Side-chain swaps in a minibinder against a Brevibacillus YopX protein

The target is a YopX protein domain-containing protein from Brevibacillus.

Target sequence: MREIKFRIWDKANEIIIQDDGHFYITADGDVIGVNDDLDISESVILMQYTGLKDRNGKEIYEGDIVKRNFEIGRVVINPISLGAEDYEIDDSGYFIGVVSYRPSEGYVLNKCKKFNDDDELQSKKSGVKIYPNHAEVIGNIYENPELLEEAQ

Starting binder sequence: MSIREELEEIAERLAERVIKIFREKLPKYSLREYDAGSDEYEASIYLLLENDEDGEEAEILINAYVDDDGDIRVEMYISAPGEVINILVKALQ

Predicted starting complex, target first:
């Protein structure tokens, strides 16, 4: 069973608060402080854990900014034996995008920028699959909005 | 048999070998998609495999085609974790 947990962005104090027993979420989606039972729903932004960990074991949450590497290998095959004769890297680089939920696809990276290995912007795309073994959380949209400001 | 049918057979046999390699050496991956297409001078097969434990994907595109010299060429493009690529390439030689 996939772990269900959240983190919140505290708007007033401008900090991330982890799901460590200081708040709970009601069936109606309200966020309640544990110590005082105060409804803090309008003071916070709720972000769900995706159930995925990046390549370093860091948990990936909604609103995270993720750098996702890609590599495409090309194999030359002997048409008679069907054995591999040669292997090379055909394309490589990374995407930087924001973890968002899509109903038809689940969690994906949106507002992505695709870069080559020389950090040159190649294209823009949304709906990019996360692929946890190729992904690194590099920030989130609340603490690191500057990571989304590159032109191109 | 026609050139198109020969290319289709080559691509299908390579796809079968790839699927067998995953079954034998990467059993946590399950085949999710198999899409084949062809025209007169090219046959292609797309495979999508997914790791049952974490959802990591291996995408494989097989192309068998006739080049400008009339020779049959076969290529395979792999987008997958490096360890998966290494296992697959080693098993193919």
């Amino acid at each position: 069973m996939r772990e269900i947990k959240f983190r919140i962005w505290d708007k007033a104090n401008e900090i991330i608060i982890q799901d460590d027993g200081h708040f709970y979420i009601t069936a109606d989606g309200d966020v309640i402080g544990v110590n005082d039972d105060l409804d803090i729903s309008e003071s916070v932004i709720l972000m769900q854990y995706t159930g995925l960990k990046d390549r370093n074991g860091k948990e990936i949450y909604e609103g995270d900014i993720v750098k996702r590497n890609f590599e495409i290998g090309r194999v030359v095959i002997n048409p008679i034996s069907l054995g591999a004769e040669d292997y090379e890297i055909d394309d490589s680089g990374y995407f930087i995008g924001v973890v968002s939920y899509r109903p038809s696809e689940g969690y994906v990276l949106n507002k992505c920028k695709k870069f080559n290995d020389d950090d040159e912007l190649q294209s823009k795309k949304s709906g990019v699959k996360i692929y946890p073994n190729h992904a690194e959380v590099i920030g989130n949209i609340y603490e690191n909005p500057e990571l989304l400001e590159e032109a191109q | 048999m026609s050139i198109r049918e020969e290319l289709e057979e080559i691509a299908e046999r390579l796809a079968e070998r790839v699927i067998k390699i995953f079954r034998e050496k990467l059993p946590k991956y399950s085949l999710r998609e198999y899409d084949a297409g062809s025209d007169e001078y090219e046959a292609s097969i797309y495979l999508l495999l997914e790791n049952d434990e974490d959802g990591e994907e291996a995408e494989i595109l097989i192309n068998a085609y006739v080049d400008d010299d009339g020779d049959i060429r076969v290529e395979m493009y792999i987008s997958a974790p490096g360890e998966v690529i290494n296992i697959l390439v080693k098993a193919l030689q």

All structures and binding effects described here come from prediction rather than measurement.

The first step, L14Y, probably brings a large loss in affinity. Leu14, in the binder's first helix, rests against the target's Ile77, whereas the tyrosine variant cannot be placed on the target with confidence. A larger, more polar ring may not fit this hydrophobic contact. The starting design remains the current lead.

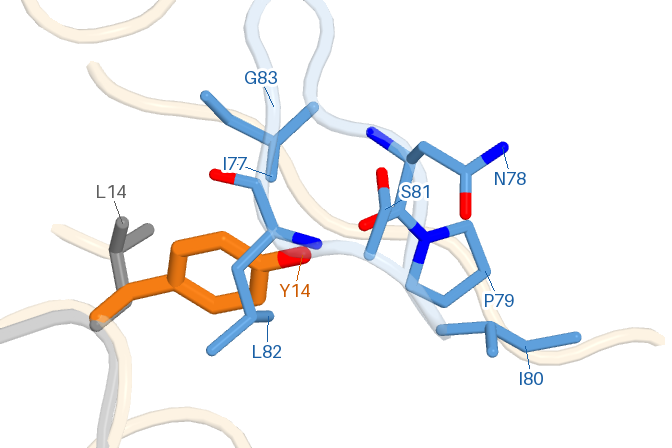
L14Y near target Ile77, with the variant laid onto the earlier pose, the old side chain gray, the new one orange and target residues blue. Dashes in these pictures mark polar contacts in a single prediction; some don't hold up in repeat predictions, and the text doesn't count them.

With E56K/I78H, the predicted association deteriorates, and neither swap is kept. Glu56, in the binder's third strand, lies against target Tyr131 and Asn133 and hydrogen-bonds to the latter's backbone, while lysine only grazes Asn133. In the fourth strand, His78 retains isoleucine's backbone hydrogen bond to target Gly73 and also presses against that residue. The lost contacts at position 56 are a plausible cause, although the two swaps cannot be separated.

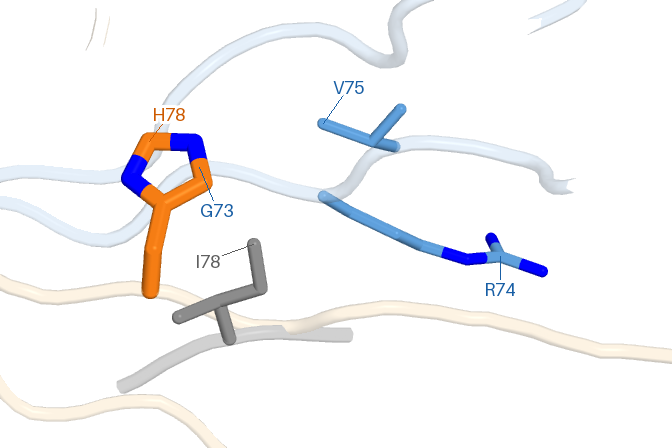
I78H beside target Gly73, Arg74 and Val75.

For the E56D/E57Y variant, computed affinity rises, and it becomes the current lead. The shorter Asp56 trades glutamate's contacts for hydrogen bonds to target Asn133 and His134. Tyr57 gives up a salt bridge to target Lys129 and a hydrogen bond to target Tyr131, but still lies against the latter. A short acid and an aromatic ring appear to suit this loop, which offers both hydrogen-bond donors and a ring of its own.

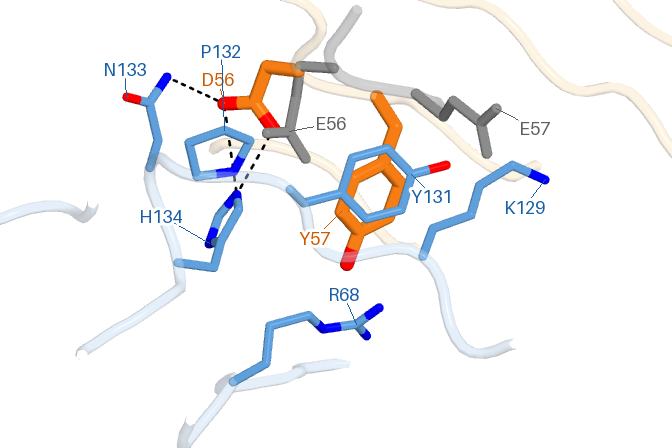
E56D/E57Y beside target Lys129, Tyr131, Asn133 and His134.

The swap R13E probably makes no real difference to affinity and is not retained. Arginine and glutamate at this first-helix position both lean on target Leu82, which suggests that the contact uses the aliphatic stem they share and is indifferent to the terminal charge.

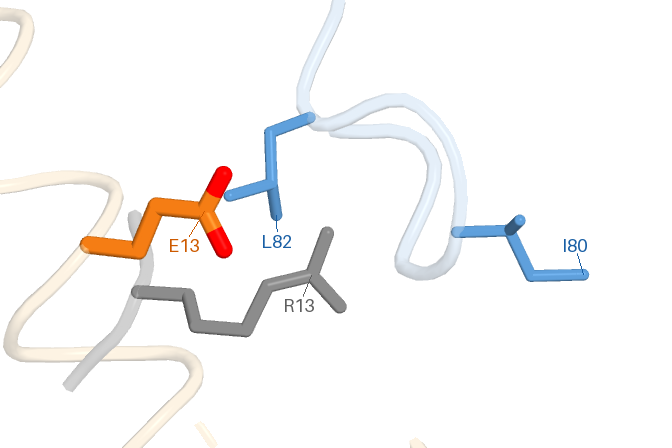
R13E near target Ile80 and Leu82.

With S79D/P81L, the modelled association improves, and both swaps enter the current lead. Ser79, in the binder's fourth strand, hydrogen-bonds to the backbone of target Glu71. Aspartate instead forms a salt bridge with target Arg68, touches target Ile72 and Tyr131, and bonds to that tyrosine through its own backbone. In the following loop, Pro81 has no lasting contact, whereas leucine reaches target Asn133 and His134. The added charge pair and the added buried surface could each contribute.

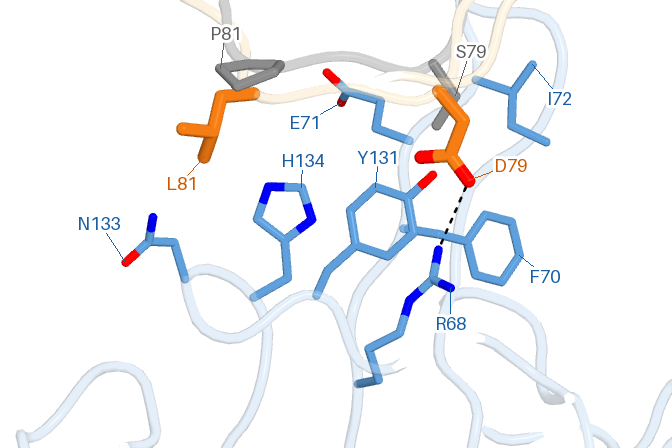
S79D/P81L among target Arg68, Glu71, Ile72, Tyr131, Asn133 and His134.

For the L48E/Y57Q variant, predicted affinity falls relative to the current lead, so it is set aside. Leu48, in the binder's second strand, packs against target Lys129, and glutamate turns this into a salt bridge. Tyr57 by now spans target Lys129, Ile130 and Tyr131, while glutamine gains a hydrogen bond to the lysine but loses Ile130. The salt bridge from binder Asp79 also disappears. Exposed polar bonds, which compete with water, may be a poor exchange for nonpolar packing here.

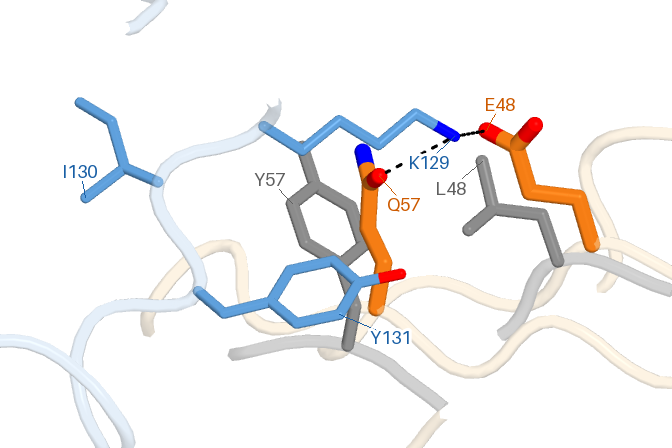
L48E/Y57Q beside target Lys129, Ile130 and Tyr131.

The pair D54T/I85M probably costs affinity and is discarded. Asp54, in a binder loop, hydrogen-bonds to target Asn133, but threonine merely brushes Pro132 and Asn133. In the binder's second helix, methionine replaces the contact between Ile85 and target Tyr87 with one to target Gly73. Binder Asp56 and Glu59 also lose packing against target Tyr131, so the loop contacts seem to loosen together, though either swap could be responsible.

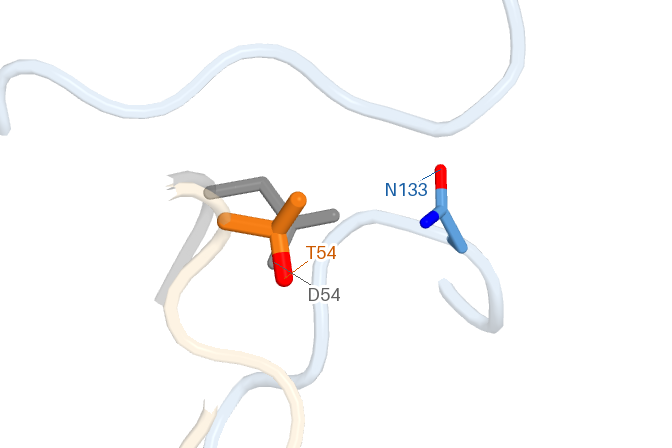
D54T near target Asn133.

With D52N, the computed association holds, and the current lead is unchanged. Neither residue at this binder loop position makes a sustained contact with the target, which is consistent with the charge mattering little.

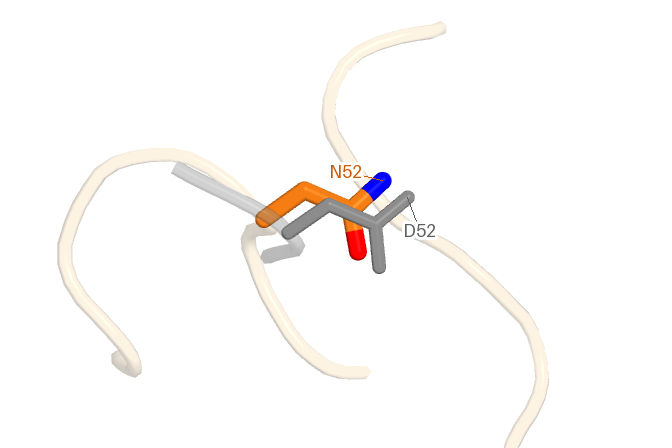
D52N, with no target residue close enough to be drawn.

For the E59K/N86D variant, affinity is expected to fall, and the swaps are dropped. Glu59, in the binder's third strand, both packs against and hydrogen-bonds to target Tyr131. Lysine scarcely reaches that ring and brings a positive charge near target Lys129, while binder Asp56 loses its bond to target Asn133. Position 86, in the second helix, has no regular contact before or after, making E59K the likelier cause.

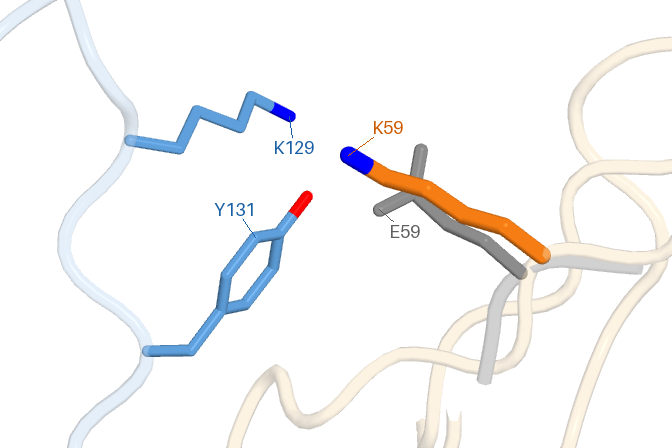
E59K near target Lys129 and Tyr131.

The single swap I78T probably yields a gain in affinity and joins the current lead. Threonine preserves the backbone hydrogen bond to target Gly73, and the differences appear among its neighbors. Binder Ala80 now packs and pairs backbones with target Glu71, and binder Asp79 exchanges its salt bridge and some other contacts for a hydrogen bond to target His134. The smaller, polar side chain may let the binder's strand pair further along the target's.

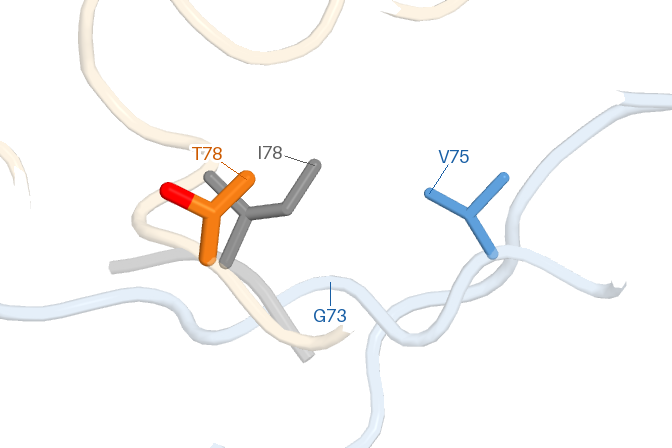
I78T beside target Gly73 and Val75.

With D54R/E59D, the modelled association deteriorates, and neither swap is carried forward. Arginine loses the hydrogen bond from Asp54 to target Asn133 and only skims target Leu52 and Pro132. Asp59 keeps the charge of glutamate but none of its contacts with target Lys129 and Tyr131, presumably because it is one carbon too short.

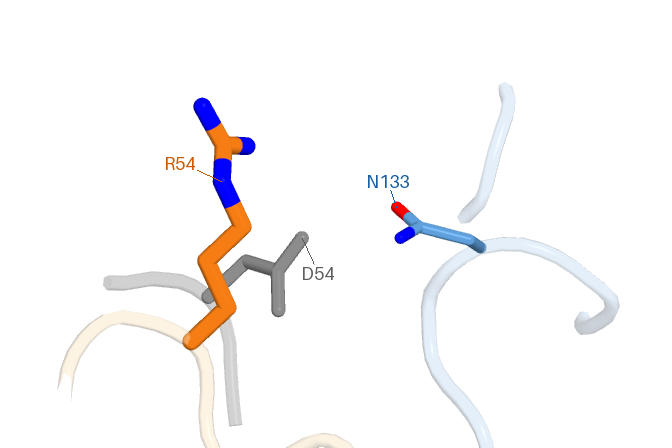
D54R near target Asn133.

For the R17V/A58E variant, predicted affinity falls sharply, leaving the current lead in place. Arg17 extends from the binder's first helix to bond with the backbone of target Ser81 and lie along Leu82. Valine lacks both the reach and the side-chain donors, and hardly meets Leu82. Position 58, in the third strand, is in marginal contact with target Tyr131 either way. Losing arginine is the visible explanation, but glutamate might also disturb the binder's fold.

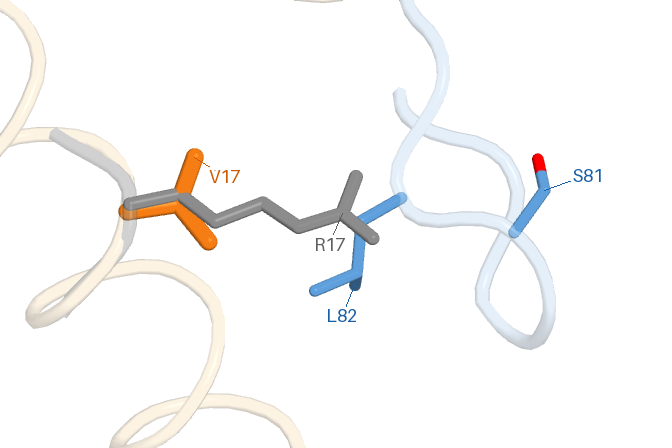
R17V near target Ser81 and Leu82.

The pair M76W/T78V probably causes a large loss in affinity and is rejected. Both fourth-strand positions keep their backbone bonds, to target Val75 and Gly73 respectively. Tryptophan extends methionine's packing from target Val75 to Ile77, and valine adds packing on Gly73. However, binder Ala80 no longer pairs with target Glu71, and binder Asp79 returns from target His134 to Arg68. The bulky ring, the missing hydroxyl or both may undo the closer strand fit.

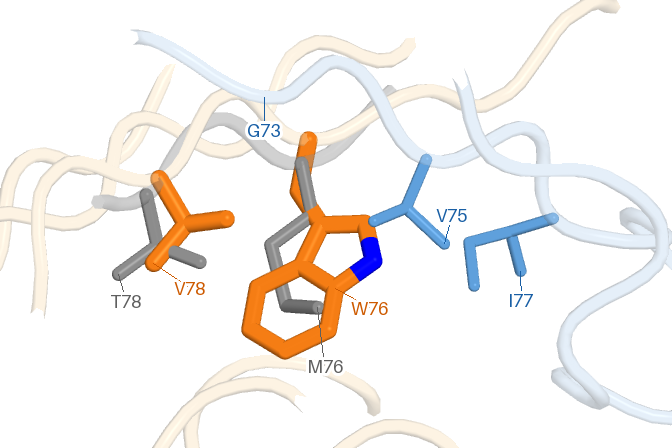
M76W/T78V against target Gly73, Val75 and Ile77.

With D54Q, the computed association deteriorates markedly, so aspartate stays. Glutamine makes only glancing contact with target Pro132 and Asn133 in place of the hydrogen bond, and binder Asp56 loses its packing on both. This swap isolates position 54 and, in agreement with the threonine and arginine variants, suggests that a short carboxylate anchors the binder's loop to Asn133.

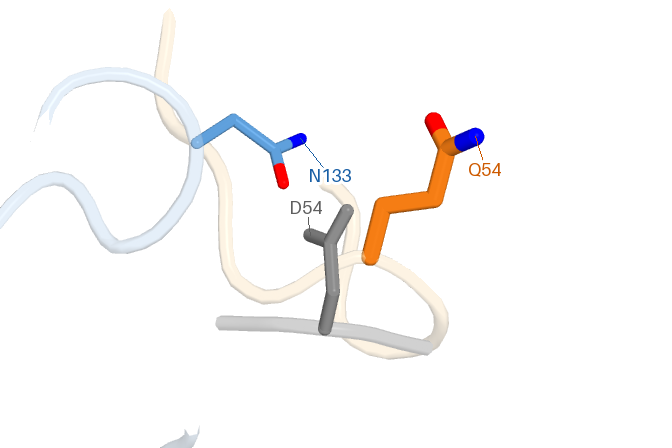
D54Q near target Asn133.

For the L48K/G82Q variant, predicted affinity drops steeply, and it is not adopted. Lysine replaces the packing of Leu48 with a like charge close to target Lys129, and binder Glu59 loses its hold on target Lys129 and Tyr131. In the binder's loop, Gly82 just reaches target His134, while glutamine lightly touches target Glu71 and Tyr87. Charge repulsion is a reasonable explanation, although the loop may also need glycine's flexibility.

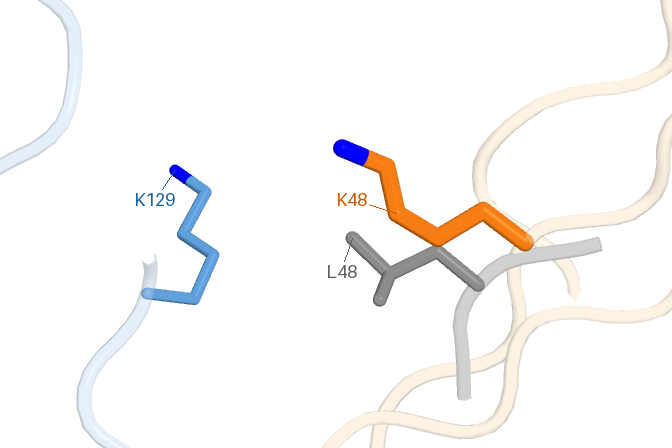
L48K beside target Lys129.

The best design overall carries E56D/E57Y/I78T/S79D/P81L. It has a confidently modelled interface and is predicted to bind far better than the starting design.

Final binder sequence: MSIREELEEIAERLAERVIKIFREKLPKYSLREYDAGSDEYEASIYLLLENDEDGDYAEILINAYVDDDGDIRVEMYTDALGEVINILVKALQ

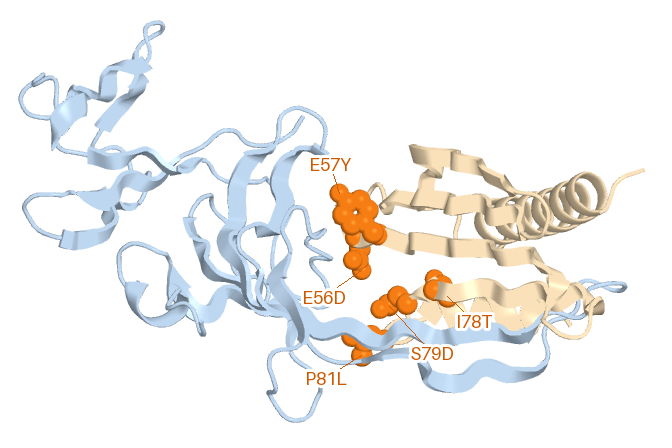
The final complex, with the target pale blue, the binder pale orange and side chains that differ from the start as orange spheres.

The predictions favor a binder that pairs backbones with target Glu71, Gly73, Val75 and Ile77, here through Ala80, Thr78, Met76 and Val74. Small, polar threonine is preferred at binder position 78, and Asp79 with Leu81 together suit the surface around target His134. The binder's fourth strand also supplies Glu75 and Tyr77 against target Arg74, although these were never varied. On the first helix, the models favor leucine at position 14 against target Ile77 and a long hydrogen-bond donor at position 17 for the Ser81 backbone, while position 13 tolerates either charge.

At the target loop from Lys129 to His134, the predictions favor short acids at binder positions 54 and 56, the longer glutamate at 59, and packing from Leu48 and Tyr57. They argue against positive charges facing this loop, against replacing Asp54, and against extra bulk at binder position 14 and possibly 76. Several of these preferences rest on paired swaps and are correspondingly less certain.